# Substitutions in a nanobody designed against a molybdopterin synthase sulfur carrier subunit

The starting design is a 114-residue nanobody with no reliably modelled position on its target, the sulfur carrier subunit of molybdopterin synthase from Chloroflexota.

Target sequence: MHLPAFCTPFGIIGGHQPPSRRVVLNITLRLFAGYRERVGQSVLELTMPDGATVGSVAQMVFERYPGLIGTPNALVIAVNQEYQQHDYALSDGDEVALIPPVSGGRDD

Starting design: QVQLVESGGGLVQVGGSLRLSCVVSGSTISSDMVGWYRQAPGKRREMVADIWHDMTIFYAGSVKGRFTISRDNAKKTSYLQMNNVKPEDTGVYYCRLYNSPGYWGQGTQVTVSS

The predicted pose of the binder on its target:
């Protein structure tokens, strides 16, 4: 039985920090209207770090695709067809939809 | 001149059902998203459900599984079927076209009695 690199030589630095059991989440991203047109796809498969939130997906998408309308902080986002707050933690296999802002913005 | 008319509101018993309609005139809705909102007394208006031109639908968590949104583009109408209603569903319900955000209907009152 071989040991992982976690059991490296003397002078183990950082102590006994165990590695994460789940490194990534696989997320399906749905895009509509202007977002679909700008990105060129209606569905993207994303890999996100474990612990990713709705807000972290929004930030990553706006960084990857400049010129999307709106701001990532204020975007309405659904997870599995239900609106969620940006601090909502994602699970592996979640379907995330970015809902583009309407002309003139949404009412309060 | 786009106009929206909500109808179908009224008094409904807890656990009952009610269907709301939103009829649009002066524009097509076939390429638009239709949204439903509600406002309870003393509360801010909240989004309840959206239906997109490709029939994709989203709901607020408080209504998912109980409400069903639909649309009939030929009749320029969206429907909100409210099932298993609760006292917190009481409020004035509005529809809106997302490409024309300045066009609110007058709303339709839903009152859930216990």
């Amino acid at each position: 039985m071989h040991l992982p690199a976690f059991c490296t030589p003397f002078g183990i630095i950082g102590g006994h920090q165990p590695p994460s059991r789940r490194v990534v989440l696989n997320i399906t991203l749905r895009l509509f209207a202007g977002y679909r047109e700008r990105v060129g796809q209606s569905v993207l498969e994303l890999t996100m770090p474990d612990g990713a939130t709705v807000g972290s997906v929004a930030q990553m998408v706006f960084e990857r695709y400049p010129g999307l309308i709106g701001t990532p902080n204020a975007l309405v986002i659904a997870v599995n067809q239900e609106y969620q707050q940006h601090d909502y933690a994602l699970s592996d296999g979640d379907e995330v939809a970015l809902i583009p802002p309407v002309s003139g913005g949404r009412d309060d | 001149q786009v106009q929206l008319v909500e109808s179908g509101g009224g008094l409904v018993q807890v656990g009952g059902s009610l269907r709301l309609s939103c009829v649009v005139s002066g524009s097509t809705i076939s390429s638009d998203m239709v949204g439903w909102y509600r406002q309870a007394p003393g509360k801010r208006r909240e989004m309840v459900a959206d239906i997109w031109h490709d029939m994709t639908i989203f709901y607020a968590g408080s209504v998912k599984g109980r409400f069903t949104i639909s649309r009939d583009n030929a009749k320029k109408t969206s429907y909100l079927q409210m099932n298993n209603v609760k006292p917190e569903d009481t409020g004035v319900y509005y529809c809106r076209l997302y490409n024309s955000p300045g066009y609110w209907g007058q709303g339709t009152q839903v009152t859930v009695s216990s």

All structures and effects reported here come from computational prediction, not measurement. Numbering runs sequentially along each chain, without an antibody scheme. Substitutions are always in the binder, and each variant is built on and compared with the running best.

## CDR2 and the flanking loops

The first variant carries I57T in CDR2, where Ile57 has no assignable contacts. Its predicted association with the target is strongly favored over the start. A defined pose appears, with the backbone of Thr57 hydrogen-bonded to target Gln81. The smaller, polar side chain may help this stretch settle, although a backbone bond does not itself explain the preference. I57T is carried forward.

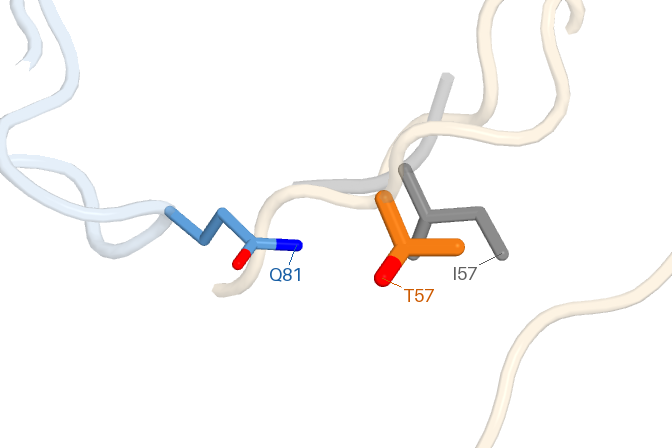
I57T is shown with target Gln81, with the old side chain in gray, the new one in orange and target residues in blue. Throughout, dashed lines are the polar contacts of just the one model drawn; the text goes by what most predictions agree on, which may be fewer bonds.

The next variant combines S31D, F58V and G102Y. Binder Ser31 grazes target Phe32 and Gly102 grazes Ser103 and Gly104, whereas Phe58 lies against Ala78, Gln81, Tyr83, Ala97 and Ile99. The variant is predicted to be strongly affinity-lowering. No reliable pose remains. Losing the broad Phe58 ring is a plausible cause, but it is not tested alone.

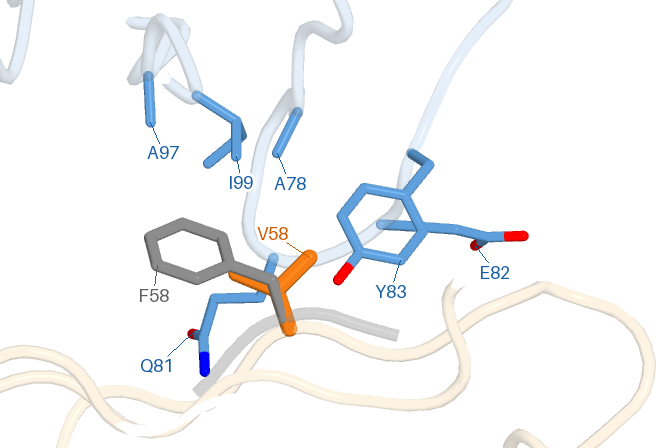
F58V is shown with target Ala78, Gln81, Glu82, Tyr83, Ala97 and Ile99.

W52F, L97W and G102L are then made together. Binder Trp52 rests on target Arg30, Leu31, Phe32, Ala97 and Ile99, while Leu97 brushes Val102 and Gly102 brushes Ser103 and Gly104. The predicted outcome for binding is an improvement. Phe52 sits against Phe32, Ile99 and Pro100, and both new CDR3 residues remain peripheral. Binder Met33 gains target Val102, and Asp32 meets Ala33, albeit near the like-charged Glu37. A better fit to this nonpolar patch may contribute, but no single substitution can be credited. All three enter the running best.

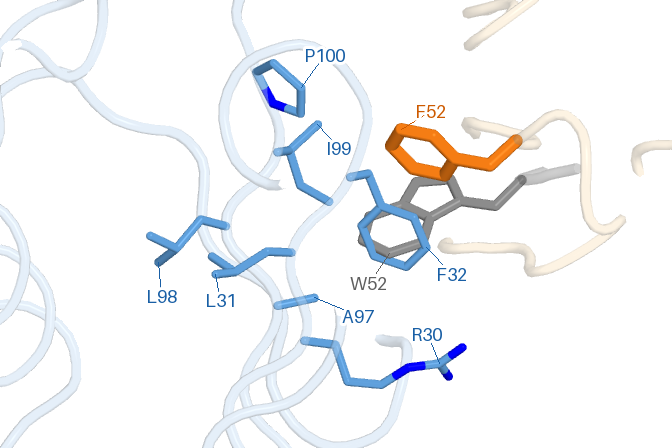
W52F is shown with target Arg30, Leu31, Phe32, Ala97, Leu98, Ile99 and Pro100.

## The surface around target Ile99 and Pro100

M33R replaces a CDR1 methionine that lies against target Pro100 and Val102. Here, predicted binding is down. Arg33 reaches Ile99 and hydrogen-bonds to the Pro100 backbone, but the original packing is lost, as are contacts made by binder Arg96 and Tyr98. The new bond probably cannot repay placing a charge on a nonpolar surface.

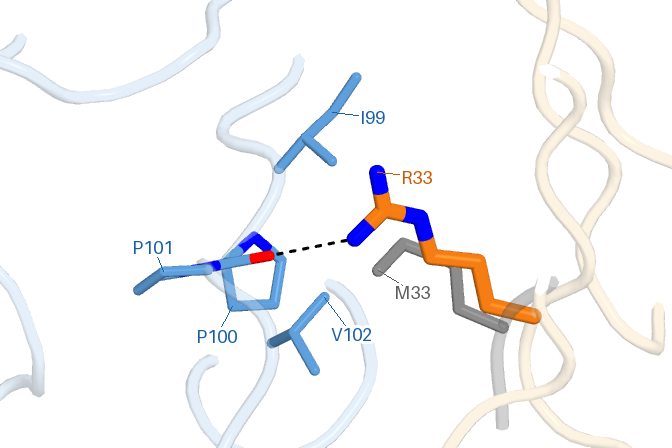
M33R is shown with target Ile99, Pro100, Pro101 and Val102.

F52L removes the ring that touches target Phe32, Ile99 and Pro100. The modelled association is strongly disfavored relative to the running best. Leu52 keeps only Phe32, and binder Met33 loses Pro100 and Val102. Leucine is hydrophobic but apparently lacks the reach to span this patch.

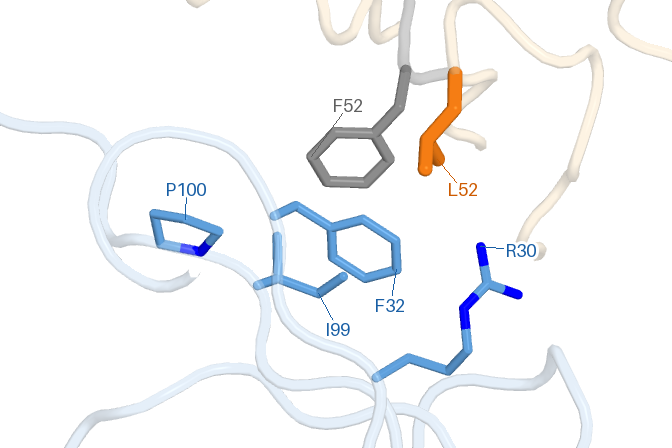
F52L is shown with target Arg30, Phe32, Ile99 and Pro100.

F52Y instead adds a hydroxyl to that ring. This variant is predicted to be strongly affinity-lowering. Tyr52 also keeps only target Phe32, and binder Met33 loses Val102. Aromaticity is thus insufficient, perhaps because the hydroxyl fits poorly against nonpolar neighbors and displaces the ring.

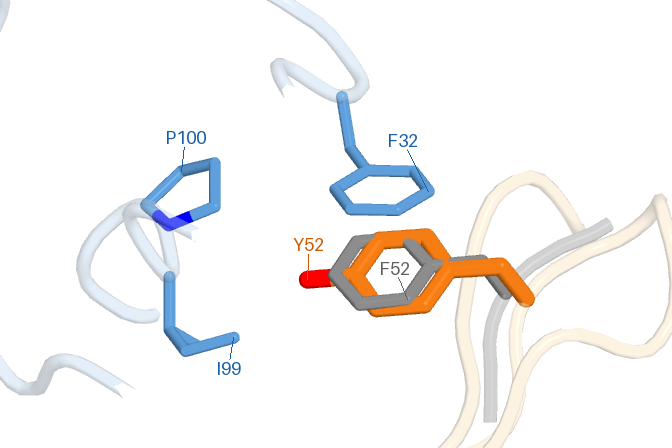
F52Y is shown with target Phe32, Ile99 and Pro100.

M33E, T57A and F58V alter the methionine on target Pro100 and Val102, the threonine bonded to Gln81, and the phenylalanine spanning Phe32, Ala78, Gln81, Tyr83, Ala97 and Ile99. The computed outcome is a large decline in binding. Glu33 forms a salt bridge with target Arg106 and Ala57 preserves the backbone bond, but Val58 retains only Ala78, Gln81 and Tyr83. Lost nonpolar packing at positions 33 and 58 likely outweighs the new ion pair.

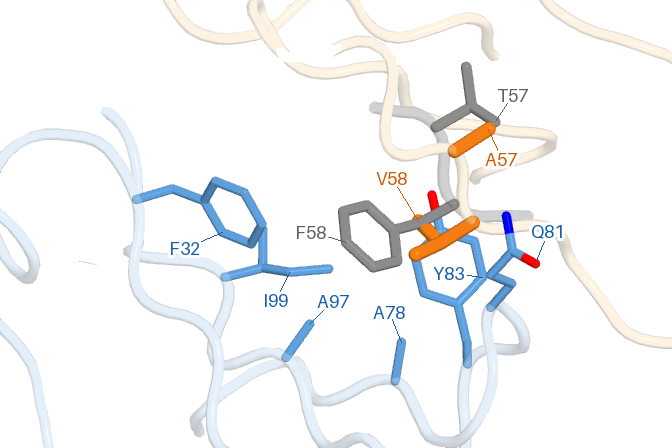
F58V and T57A are shown with target Phe32, Ala78, Gln81, Tyr83, Ala97 and Ile99.

Another variant carries D32Y, M33S and L102Y. Binder Asp32 touches target Ala33 near Glu37, Met33 covers Pro100 and Val102, and Leu102 skims Ser103 and Arg106. Predicted binding is sharply down. The binder can no longer be placed with confidence. Any relief of charge repulsion is evidently insufficient, possibly because serine is too short to replace the methionine.

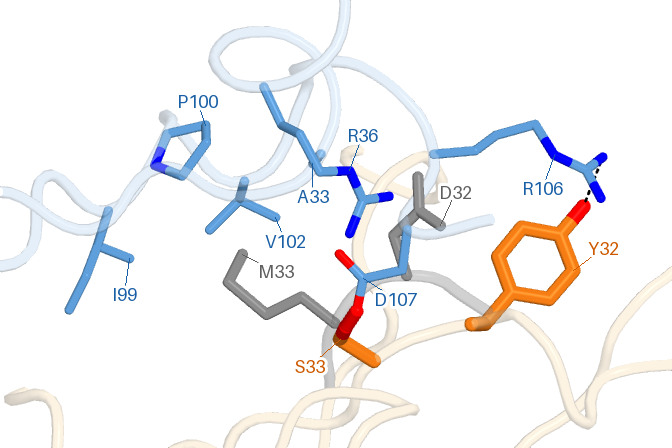
D32Y and M33S are shown with target Ala33, Arg36, Ile99, Pro100, Val102, Arg106 and Asp107.

## Polar contacts in CDR2 and CDR3

T57I, W97Y and N99D are combined next. Binder Thr57 bonds to target Gln81, Trp97 grazes Val102, and Asn99 pairs backbone to backbone with Val102 while also bonding to the Gly104 backbone. The predicted association is strongly disfavored, and the pose becomes undefined. The return to Ile57 could suffice, given the starting design, although aspartate also lacks the side-chain hydrogen-bond donor of Asn99.

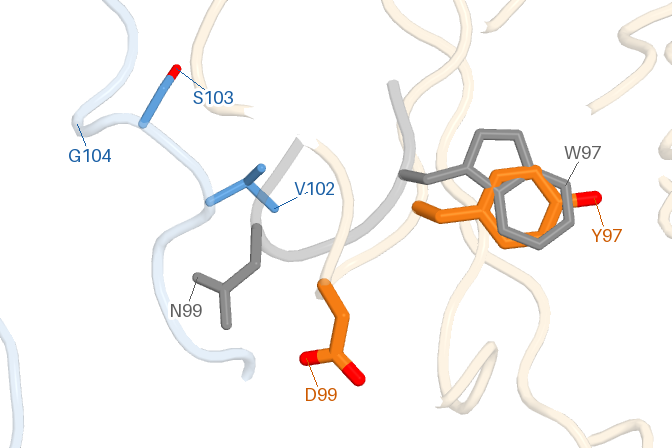
N99D and W97Y are shown with target Val102, Ser103 and Gly104.

D50Y replaces a CDR2 aspartate that hydrogen-bonds to target Tyr83 through both backbone and side chain. The variant is predicted to be strongly affinity-lowering. No dependable pose is found, suggesting that a bulky ring crowds the space beside Tyr83.

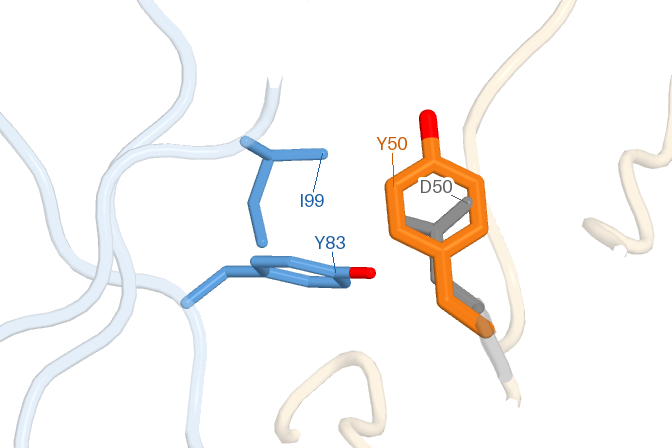
D50Y is shown with target Tyr83 and Ile99.

D54N, R96Q and N99L follow. Binder Asp54 lightly touches target Arg30 and Phe32, Arg96 rests on Val102, and Asn99 bonds to Val102 and Gly104. The predicted outcome for binding is a steep decline. Asn54 only grazes Phe32, Gln96 has no persistent contact, and Leu99 merely brushes Ser103. Binder Met33 also shifts from Pro100 and Val102 to Ile99. A looser hold on this target loop is the likely cost, despite a new bond from Tyr98 to target Arg106.

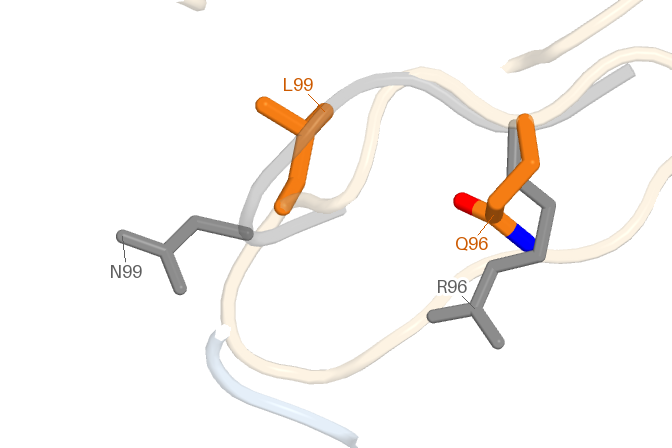
N99L and R96Q are shown with the old binder laid onto the new pose, with no target residue close enough to be drawn.

Y98D replaces a CDR3 tyrosine that contacts target Ala33, Pro100, Val102 and Gly104 and bonds to the Gly34 backbone. Modelled binding is down. Asp98 only skims Ala33, Val102 and Ser103, and binder Asn99 loses its backbone pairing with Val102. New polar contacts, including a salt bridge from binder Arg45 to target Asp107, apparently cannot replace a ring that bridges two parts of the target.

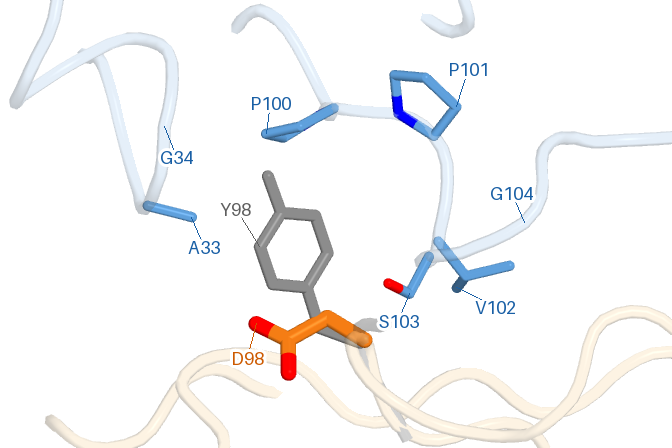
Y98D is shown with target Ala33, Gly34 and Pro100 through Gly104.

D50S revisits the aspartate bonded to target Tyr83. The predicted association is on par with the running best. Ser50 preserves both the backbone and side-chain bonds, suggesting that small size and hydrogen bonding matter more here than charge. The running best retains Asp50.

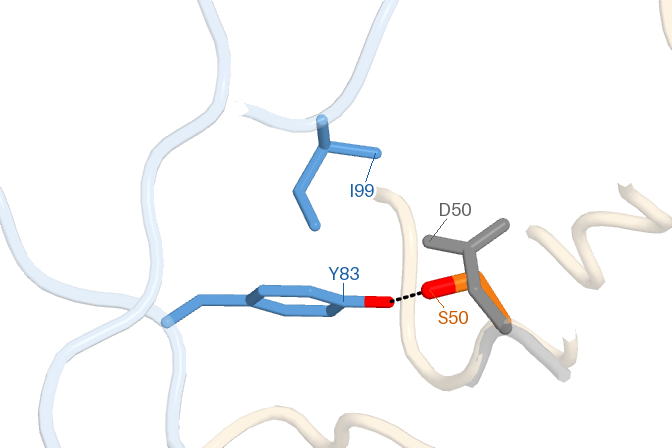
D50S is shown with target Tyr83 and Ile99.

## The aromatic contacts and target Val102

F52L, R96F and L102Y change the binder ring on target Phe32, Ile99 and Pro100, the arginine on Val102, and the leucine near Ser103 and Arg106. The variant is predicted to be strongly affinity-lowering. The pose shifts, with Tyr102 lying along Pro100, Pro101 and Val102 and bonding to the Pro100 backbone. However, Leu52 keeps only Phe32, and Phe96 makes no lasting contact. F52L is costly alone and could account for the result.

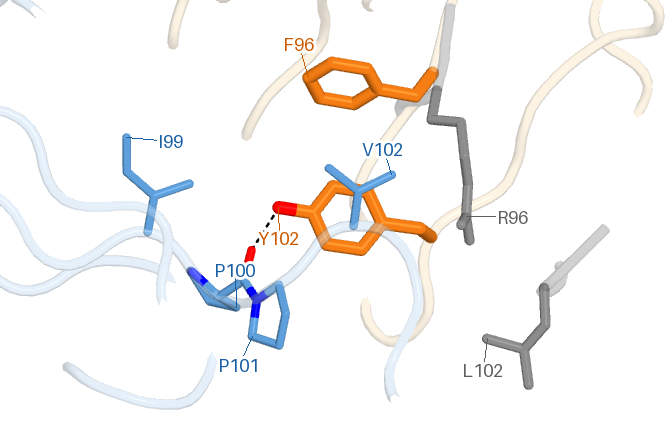
L102Y and R96F are shown with target Ile99 through Val102, with the old binder laid onto the new pose.

F52I, Y98H and S100R affect that same phenylalanine, the tyrosine bridging target Ala33 and the Pro100 loop, and a serine that grazes Val102. The computed outcome is a large decline in binding. Ile52 holds only Phe32, His98 and Arg100 make glancing contacts, and binder Asn99 loses its pairing with Val102. Reduced packing at positions 52 and 98 is a likely explanation, consistent with the single substitutions there.

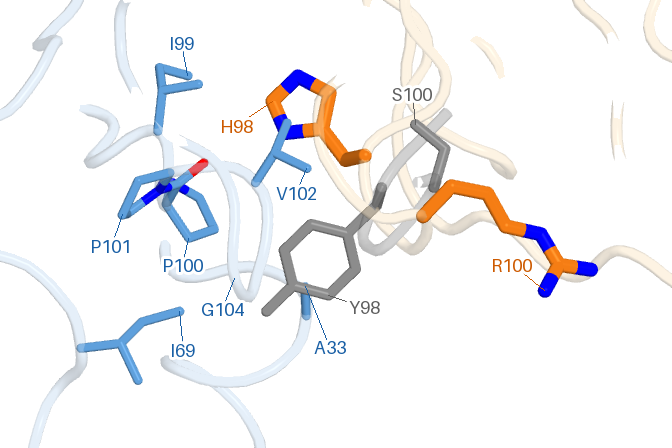
Y98H and S100R are shown with target Ala33, Ile69, Ile99, Pro100, Pro101, Val102 and Gly104.

F58W, R96F and Y98F alter the binder ring between target Tyr83 and Ile99, the arginine on Val102, and the tyrosine bonded to Gly34. Predicted binding is sharply down, and no trustworthy pose emerges. Crowding by tryptophan, removal of the arginine and loss of the tyrosine hydroxyl are all possible causes that cannot be separated.

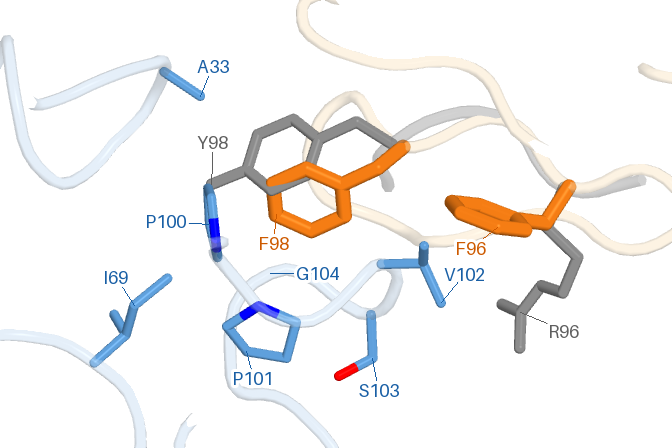
Y98F and R96F are shown with target Ala33, Ile69 and Pro100 through Gly104, with the variant laid onto the earlier design's pose.

## The assembled interface

The best design overall carries W52F, I57T, L97W and G102L. It has a confidently modelled interface and far better predicted binding than the start.

Final design: QVQLVESGGGLVQVGGSLRLSCVVSGSTISSDMVGWYRQAPGKRREMVADIFHDMTTFYAGSVKGRFTISRDNAKKTSYLQMNNVKPEDTGVYYCRWYNSPLYWGQGTQVTVSS

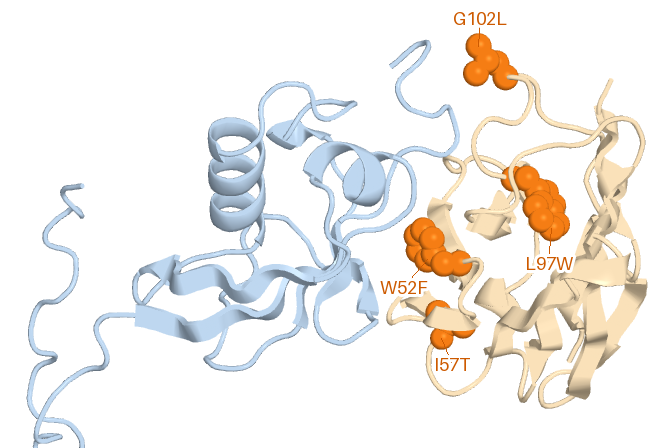
The final complex is shown with the target in pale blue, the binder in pale orange and the side chains that differ from the start as orange spheres.

The predictions favor a binder that covers the target's nonpolar surface at Phe32, Ile99, Pro100 and Val102 while hydrogen-bonding along Gln81 and Tyr83. Binder Phe52 and Met33 supply close packing, as does Phe58, whose replacements are tested only in combination. Position 57 favors threonine over isoleucine, and position 50 suits a small hydrogen-bonding residue such as aspartate or serine. In CDR3, Tyr98 bridges target Ala33 and the Pro100 loop, which Arg96 and Asn99 appear to help secure. The framework adds Tyr37 on target Val102, Met47 on Val76 and Tyr83, and a salt bridge from Lys64 to Glu82.

The predictions disfavor leucine or tyrosine at binder position 52, a bulky ring at 50, arginine at 33 and aspartate at 98. They also argue against trading established nonpolar packing for new salt bridges.